Side-chain swaps in a nanobody against a TfoX/Sxy family protein

The target was a TfoX/Sxy family protein from Mycobacteriales, possibly a single domain of it. The site brought together helices and loops from both ends of the chain, with a hydrophobic patch beside a row of acidic side chains.

Target sequence: MGYTAEQLRVLVAACEQFRDSQAPPGYRDGLALCLIDSLQSTGVTYSSVENVVARYRSYRREQCGDPNRDGVPELLATFDELDGPHGWAQKIGNNNRTSTRSGVLKSQAIQDAARVLHEAGIETAADLREAAQDEAHLAD

Starting nanobody: EVQLVESGGGLVQTGDSLRLSCAASGSTFDEYIYAWFRQAPGKQRELVARVYRNGITLYADFAKVRFTISRDTAKQTVYLQMSSLRPEDTAVYYCAVSRNGVRYWGQGTQVTVSS

The two are predicted to dock like this:
């Protein structure tokens, strides 16, 4: 599956927005949380997004992980463990879609975004920060 | 450990082309993100181009039309093809590799474009 440089830039920017002083706890080092929040946030109340994030944290803690430091590999592993986007939606996510007519489950969008980052070589919050800094210099 | 060695710089005239090379050694070449940066006298180092692991490229506005970043996994080499060079392209050009959120730099190669 091919994707464009612009699509990658949009994804990096969406995740980086959580790095300022207003970001929720754990988003600075938790790229997985940023992805989940970014992809779950469209067209919904923030409380529904908070519920998905809380369930992700609970799931990861049950697996003896640290959700506040999860990157792309840890997030992708949760999809494998939960038998793909539908299982992930049932355990962690919800039934919301990216659009009403032709959208996919938001869990599928999260998995797809994580795969895009993995293929690009962006695995951790530190990797994302570097990419975002480079992209910010180009916005001029 | 990854070592980067740039080459291909030199003195050229306005309008000329140059290809810079960055030989990467000592690690798995195709797992990393590579970039070219440049630093002109008295200025901060700035991104020229970036190539992600999957081949997606990103360019500074000044480079979008005239420069092309690429890589050749078989040769473990990253290239910057520069065309239509201008005096304002005069700088030391640095290759960089990103590894686990840490960037490592080559020693740089000088490019000087005369009027």
């Amino acid at each position: 599956m091919g994707y464009t440089a612009e699509q990658l830039r949009v994804l990096v920017a969406a995740c980086e927005q959580f790095r300022d002083s207003q970001a929720p706890p754990g988003y600075r080092d938790g790229l997985a949380l940023c992805l989940i929040d970014s992809l779950q946030s469209t067209g919904v109340t923030y409380s529904s997004v908070e519920n998905v994030v809380a369930r992700y944290r609970s799931y990861r803690r049950e697996q003896c992980g640290d959700p506040n430091r999860d990157g792309v590999p840890e997030l992708l592993a949760t999809f494998d463990e939960l038998d793909g986007p539908h299982g992930w939606a049932q355990k962690i996510g919800n039934n919301n879609r990216t659009s009403t007519r032709s959208g996919v489950l938001k869990s599928q969008a999260i998995q797809d975004a994580a795969r895009v980052l993995h293929e690009a070589g962006i695995e951790t919050a530190a990797d994302l920060r570097e990419a975002a800094q480079d992209e910010a210099h180009l916005a001029d | 450990e990854v070592q980067l060695v740039e080459s291909g710089g030199g003195l050229v005239q306005t309008g000329d082309s140059l290809r810079l090379s960055c030989a990467a050694s000592g690690s798995t070449f195709d797992e990393y993100i590579y970039a070219w940066f440049r630093q002109a006298p008295g200025k901060q180092r700035e991104l020229v181009a970036r190539v992600y692991r999957n081949g997606i490229t990103l360019y500074a506005d000044f480079a979008k039309v005239r420069f092309t970043i690429s890589r050749d996994t078989a040769k473990q080499t990253v290239y910057l093809q520069m065309s239509s060079l201008r005096p304002e392209d005069t700088a030391v050009y640095y290759c960089a590799v990103s590894r686990n959120g840490v960037r490592y730099w080559g020693q740089g190669t000088q490019v000087t474009v005369s009027s």

All structures and effects described here came from computer prediction, and none was measured in an experiment. Residues are numbered sequentially along each chain, without an antibody scheme.

In the starting model, the binder's Tyr52 in CDR2 lay against target Leu8, Ala120, Ile122 and Ala131. Binder Arg50 and Arg103 each formed salt bridges with target Glu130 and Asp134.

The first trial, Ile33Leu/Ser98Met/Arg103Ser, was predicted to weaken binding greatly. Binder Ile33 had rested on target Gly121, Ser98 had hydrogen-bonded to Glu130, and Arg103 had paired with Glu130 and Asp134. The variant could not be placed reliably. Losing polar partners for those acids was a plausible cause, though no swap was isolated.

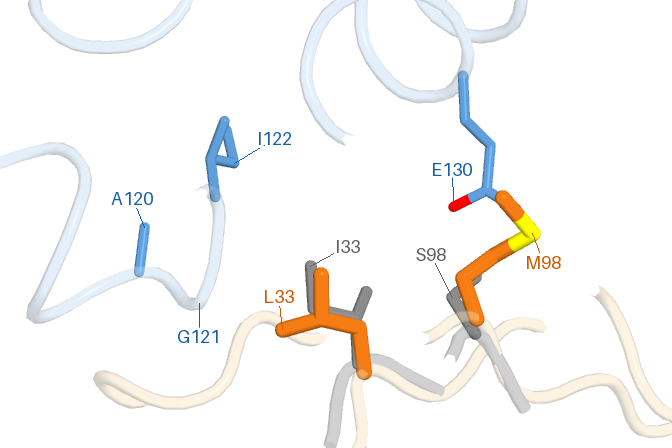
Ile33Leu and Ser98Met are laid onto the earlier pose, with old side chains gray, new ones orange, and target residues including Gly121 and Glu130 blue. These views use one predicted model apiece and draw its polar contacts as dashes; a bond that most other predictions lack is treated as absent in the text.

For Ile33Arg/Thr57Ala/Arg103Lys, the predicted effect was negative. Binder Arg33 gained a hydrogen bond to the backbone of target Gly121 and salt bridges to Asp127 and Glu130. Lys103 kept the arginine's contacts, and position 57 still only grazed target Ala5. Binder Arg50 lost its packing against target Ala131, but the contacts did not clearly explain the decline.

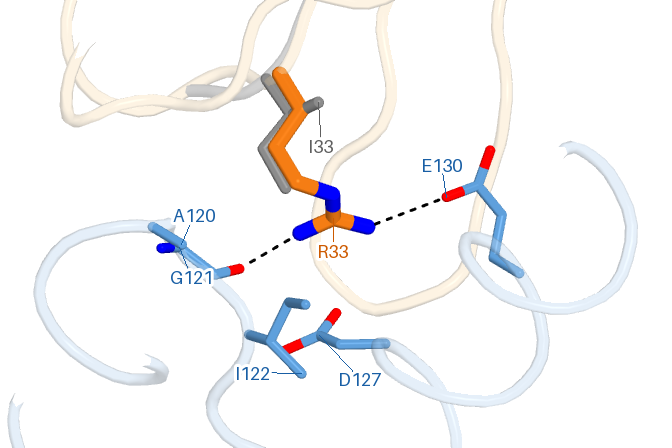
Ile33Arg is shown with target Gly121, Asp127 and Glu130.

Glu31Leu/Ile33Pro/Thr57Ala was predicted to strengthen binding and became the best design so far. In CDR1, Leu31 brushed target Gly121 where the glutamate had made no steady contact, while Pro33 touched that loop more lightly than isoleucine had. Ala57 stayed peripheral. Binder Arg53 gained packing against target Glu119, and binder Leu58 against Ala5. Removing a negative charge near an acidic surface, or stiffening CDR1, may have helped.

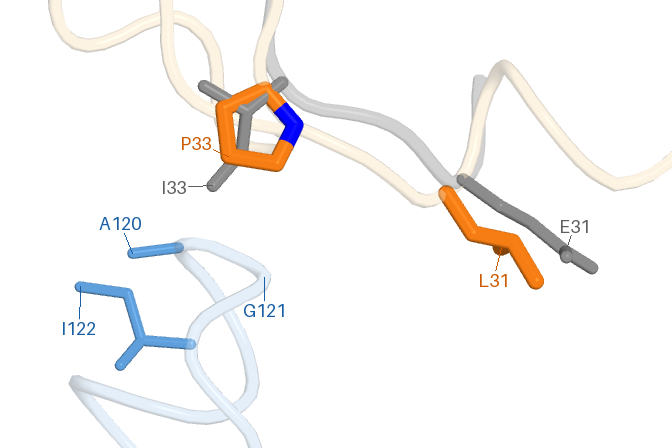
Ile33Pro and Glu31Leu appear beside target Ala120, Gly121 and Ile122.

On that new background, Arg50Glu was predicted to destabilize the complex severely. The arginine had bridged target Glu130 and Asp134 and leaned on Ala131. With glutamate there was no dependable pose, probably because attraction to those acids had turned into repulsion.

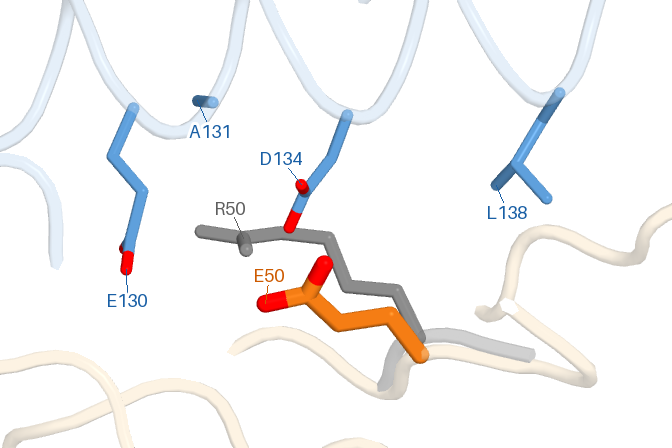
Arg50Glu is overlaid on the earlier pose with target Glu130, Ala131, Asp134 and Leu138.

The Arg53Gly variant was predicted to bind more tightly, and the swap was carried forward. Glycine gave up the arginine's hydrog bond to the backbone of target His118 and its packing along Glu119 to Gly121, but kept the main-chain hydrogen bond to Ala120. Binder Pro33 now settled against target Gly121, binder Arg50 reached Leu138, and binder Leu58 traded Ala5 for Asp140. Dropping the long side chain may have let the surrounding interface seat better.

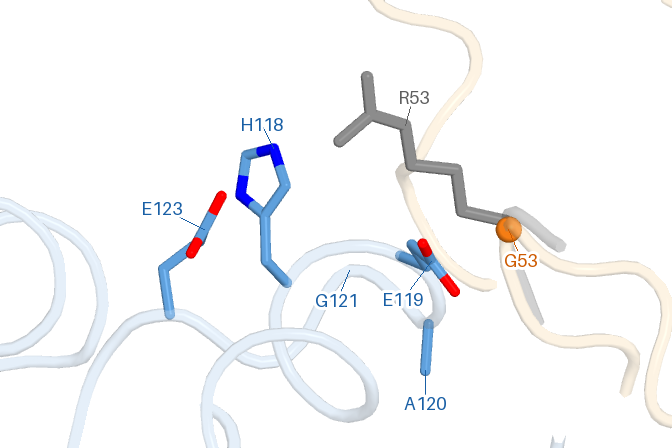
Arg53Gly is shown with target His118 through Gly121 and Glu123.

Tyr52Phe/Asn54Ser/Ile56Ser had a large negative predicted effect. By now binder Tyr52 also hydrogen-bonded to target Glu135, while Asn54 lay against target Glu119 and Ala120, and Ile56 against Ala5 and Leu8. No convincing arrangement emerged for the variant. The missing hydroxyl and the smaller side chains could each have contributed.

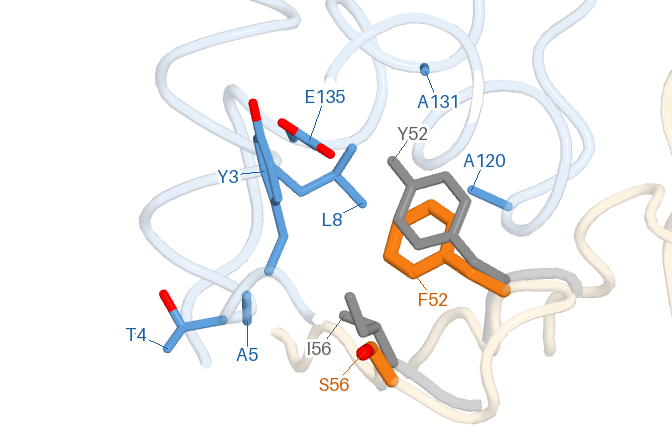
Tyr52Phe and Ile56Ser are laid onto the earlier pose near target Ala5, Leu8, Ala120 and Glu135.

With Tyr52His/Ile56Trp/Ser98Glu, the nanobody was predicted to bind far more weakly. Its placement was uncertain, so only the old contacts offered clues. Two swaps altered the side chains covering target Leu8, and the third replaced a hydrogen-bond partner of target Glu130 with a potentially repulsive acid.

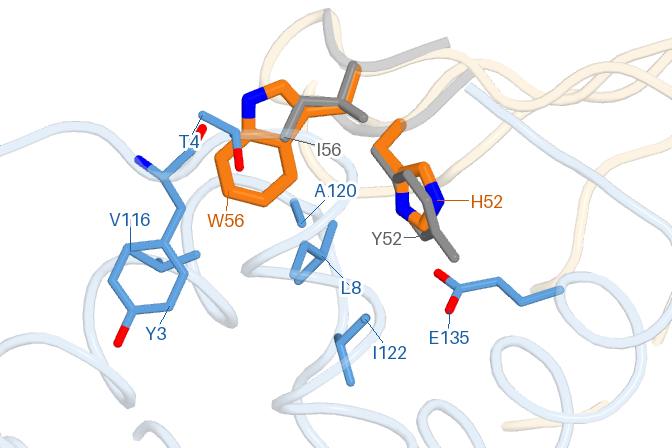
Tyr52His and Ile56Trp are overlaid on the earlier pose with target Tyr3, Leu8, Ile122 and Glu135.

Leu31Phe/Arg50Tyr/Asn100Leu was predicted to weaken binding sharply. In the best design so far, binder Leu31 lay against target His118 and Glu119, and binder Asn100 hydrogen-bonded to Thr124 and, through its backbone, Asp127. The new contacts could not be trusted. Losing the Arg50 salt bridges was a likely contributor, consistent with Arg50Glu.

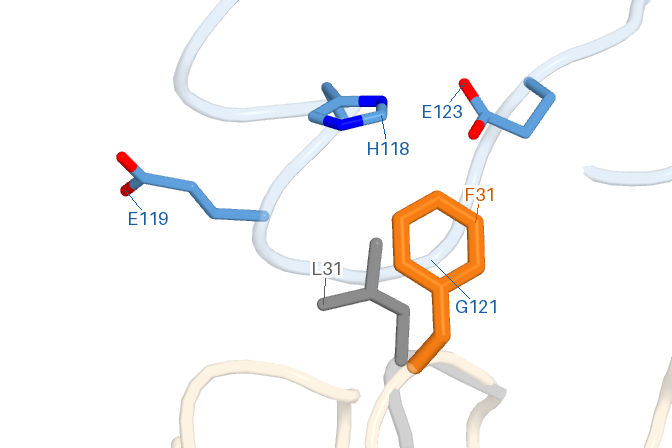
Leu31Phe appears with target His118, Glu119, Gly121 and Glu123.

The predicted effect of Ile56Phe alone was negative. The ring touched target Ala5 and Leu8 just as isoleucine had, so the contacts left the result unexplained. The smaller, branched side chain may simply have fitted that helix better.

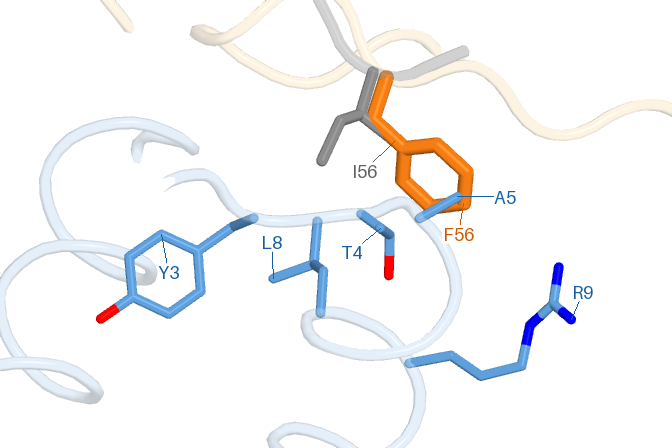
Ile56Phe is shown with target Tyr3, Ala5, Leu8 and Arg9.

Tyr52Thr/Tyr59Phe/Arg103Glu was predicted to destabilize the complex greatly, and no clear binding mode remained. Threonine removed the ring from the hydrophobic patch, and glutamate reversed the charge facing target Glu130 and Asp134. Both seemed likelier causes than the swap at binder Tyr59, which had held target Ala139 through backbone atoms.

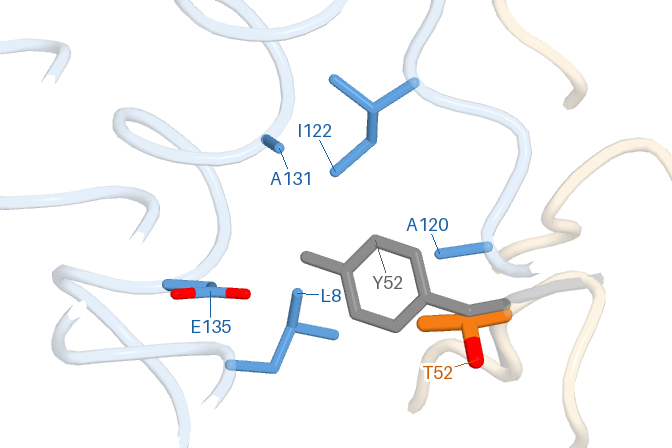
Tyr52Thr is laid onto the earlier pose among target Leu8, Ala120, Ile122, Ala131 and Glu135.

Gly101Trp, a single swap in CDR3, had a strongly negative predicted effect. The glycine backbone had hydrogen-bonded to target Asp127, and the variant found no reliable position. There may have been no room for an indole, or the loop may have needed glycine's conformational freedom.

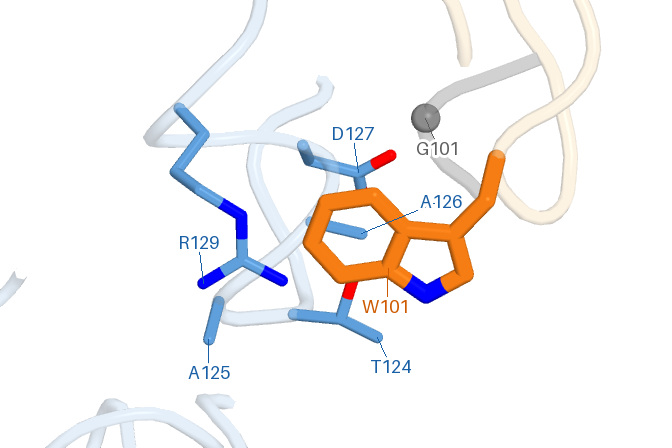
Gly101Trp is overlaid on the earlier pose beside target Thr124 through Asp127 and Arg129.

The Gly53Lys/Ile56Phe variant was predicted to bind much more weakly. Binder Gly53 had bonded to the backbone of target Ala120, and Ile56 had covered Ala5 and Leu8, but the pose now became uncertain. Since Ile56Phe alone had cost less, lysine appeared to add to the damage. Bulk was at most a partial explanation, because arginine had been accommodated there earlier.

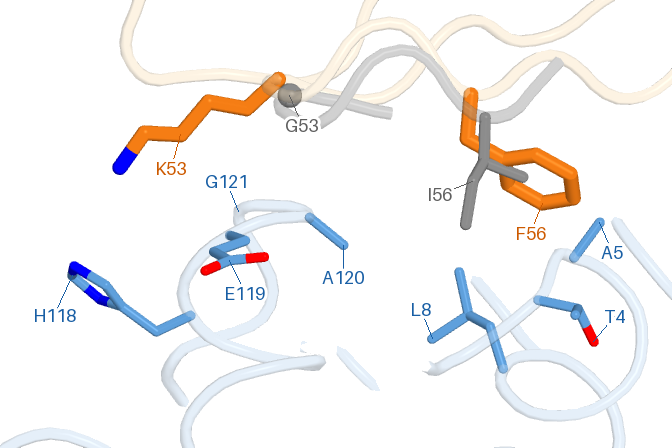
Gly53Lys and Ile56Phe appear with target Ala5, Leu8 and His118 through Gly121.

Tyr59His/Arg103Lys was predicted to stabilize the complex, and both swaps joined the best design so far. Binder His59 retained the backbone hydrogen bond to target Ala139. Lys103 kept the salt bridges to target Glu130 and Asp134, though without the arginine's packing against Glu130. These contacts did not account for the gain, and neither swap could be credited alone.

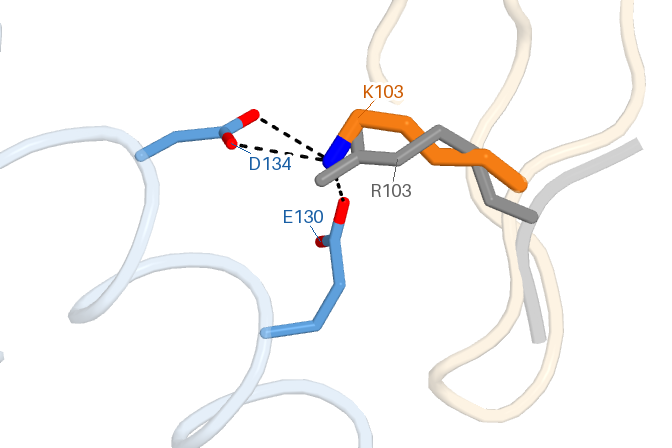
Arg103Lys is shown with target Glu130 and Asp134.

Leu58Trp was predicted to weaken binding by a wide margin. The leucine had nestled against target Glu135 and Leu138, whereas the tryptophan variant could not be positioned with confidence. The larger ring probably crowded this part of the site.

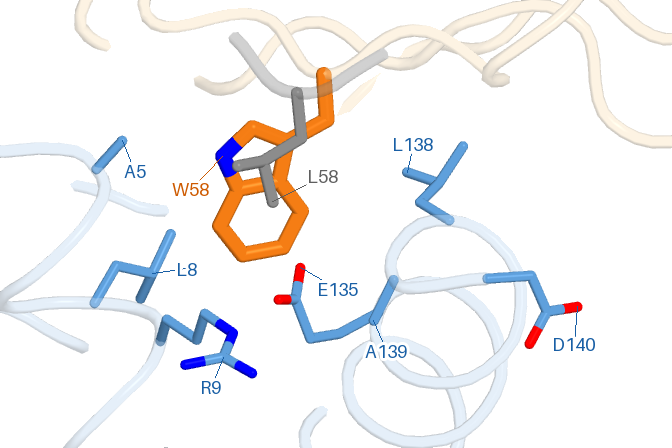
Leu58Trp appears among target Ala5, Arg9, Glu135, Leu138 and Asp140.

For Leu31Gln/Ser98Gly, the predicted effect was large and negative, with no trustworthy pose. At this stage binder Leu31 made a main-chain hydrogen bond to target Gly121, which glutamine could in principle have kept. Glycine, however, lacked the serine hydroxyl that had bonded to target Glu130, making it the more obvious, though unproven, suspect.

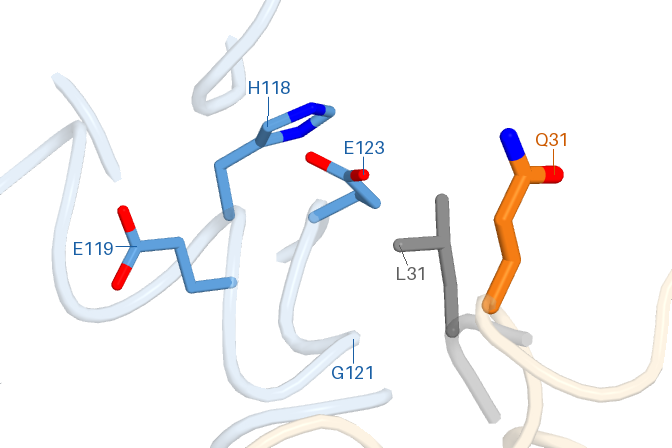
Leu31Gln is shown beside target His118, Glu119, Gly121 and Glu123.

Tyr52Phe/Gly53Met/Leu58Ile was predicted to destabilize the complex badly, leaving its geometry unresolved. The swaps removed the hydroxyl bonded to target Glu135, restored a long side chain near Ala120, and changed the branching against Glu135 and Leu138. Any of these could have mattered.

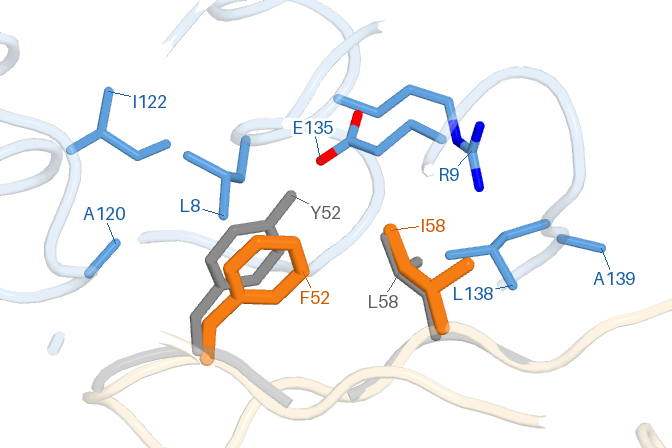
Tyr52Phe and Leu58Ile are laid onto the earlier pose with target Leu8, Ile122, Glu135 and Leu138.

The best design overall carried Glu31Leu/Ile33Pro/Arg53Gly/Thr57Ala/Tyr59His/Arg103Lys. It had a confidently modelled interface and was predicted to bind far more tightly than the starting nanobody.

Final sequence: EVQLVESGGGLVQTGDSLRLSCAASGSTFDLYPYAWFRQAPGKQRELVARVYGNGIALHADFAKVRFTISRDTAKQTVYLQMSSLRPEDTAVYYCAVSRNGVKYWGQGTQVTVSS

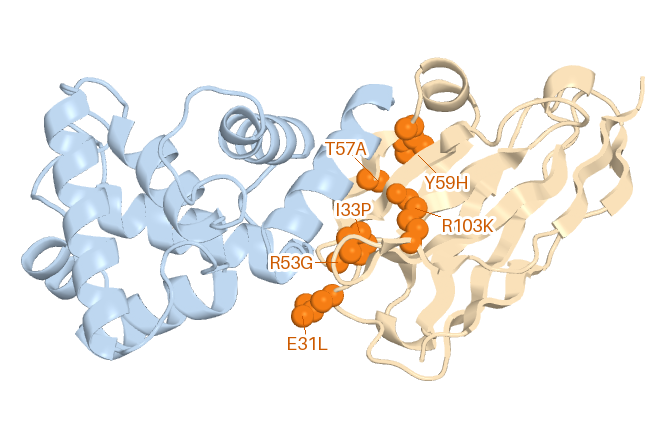
The whole final complex is shown with the target pale blue, the binder pale orange, and side chains that differ from the start as orange spheres.

Against this target, the predictions favored positive charge facing Glu130 and Asp134, supplied by binder Arg50 and a lysine or arginine at 103, with the small hydroxyl side chain of Ser98 alongside. For the hydrophobic surface around target Leu8, Ile122 and Leu138, they favored binder Tyr52 and the medium-sized aliphatic side chains of Ile56 and Leu58, next to the untested framework Leu47. The cases for Tyr52 and Ser98 rested on combined swaps, as did those for Leu31, Pro33 and His59. Glycine was favored at binder positions 53 and 101, where the main chain bonded to target Ala120 and Asp127. The predictions argued against acids facing the target's acidic row, against stripping away its polar partners, and against bulky aromatic rings at binder positions 56, 58 and 101.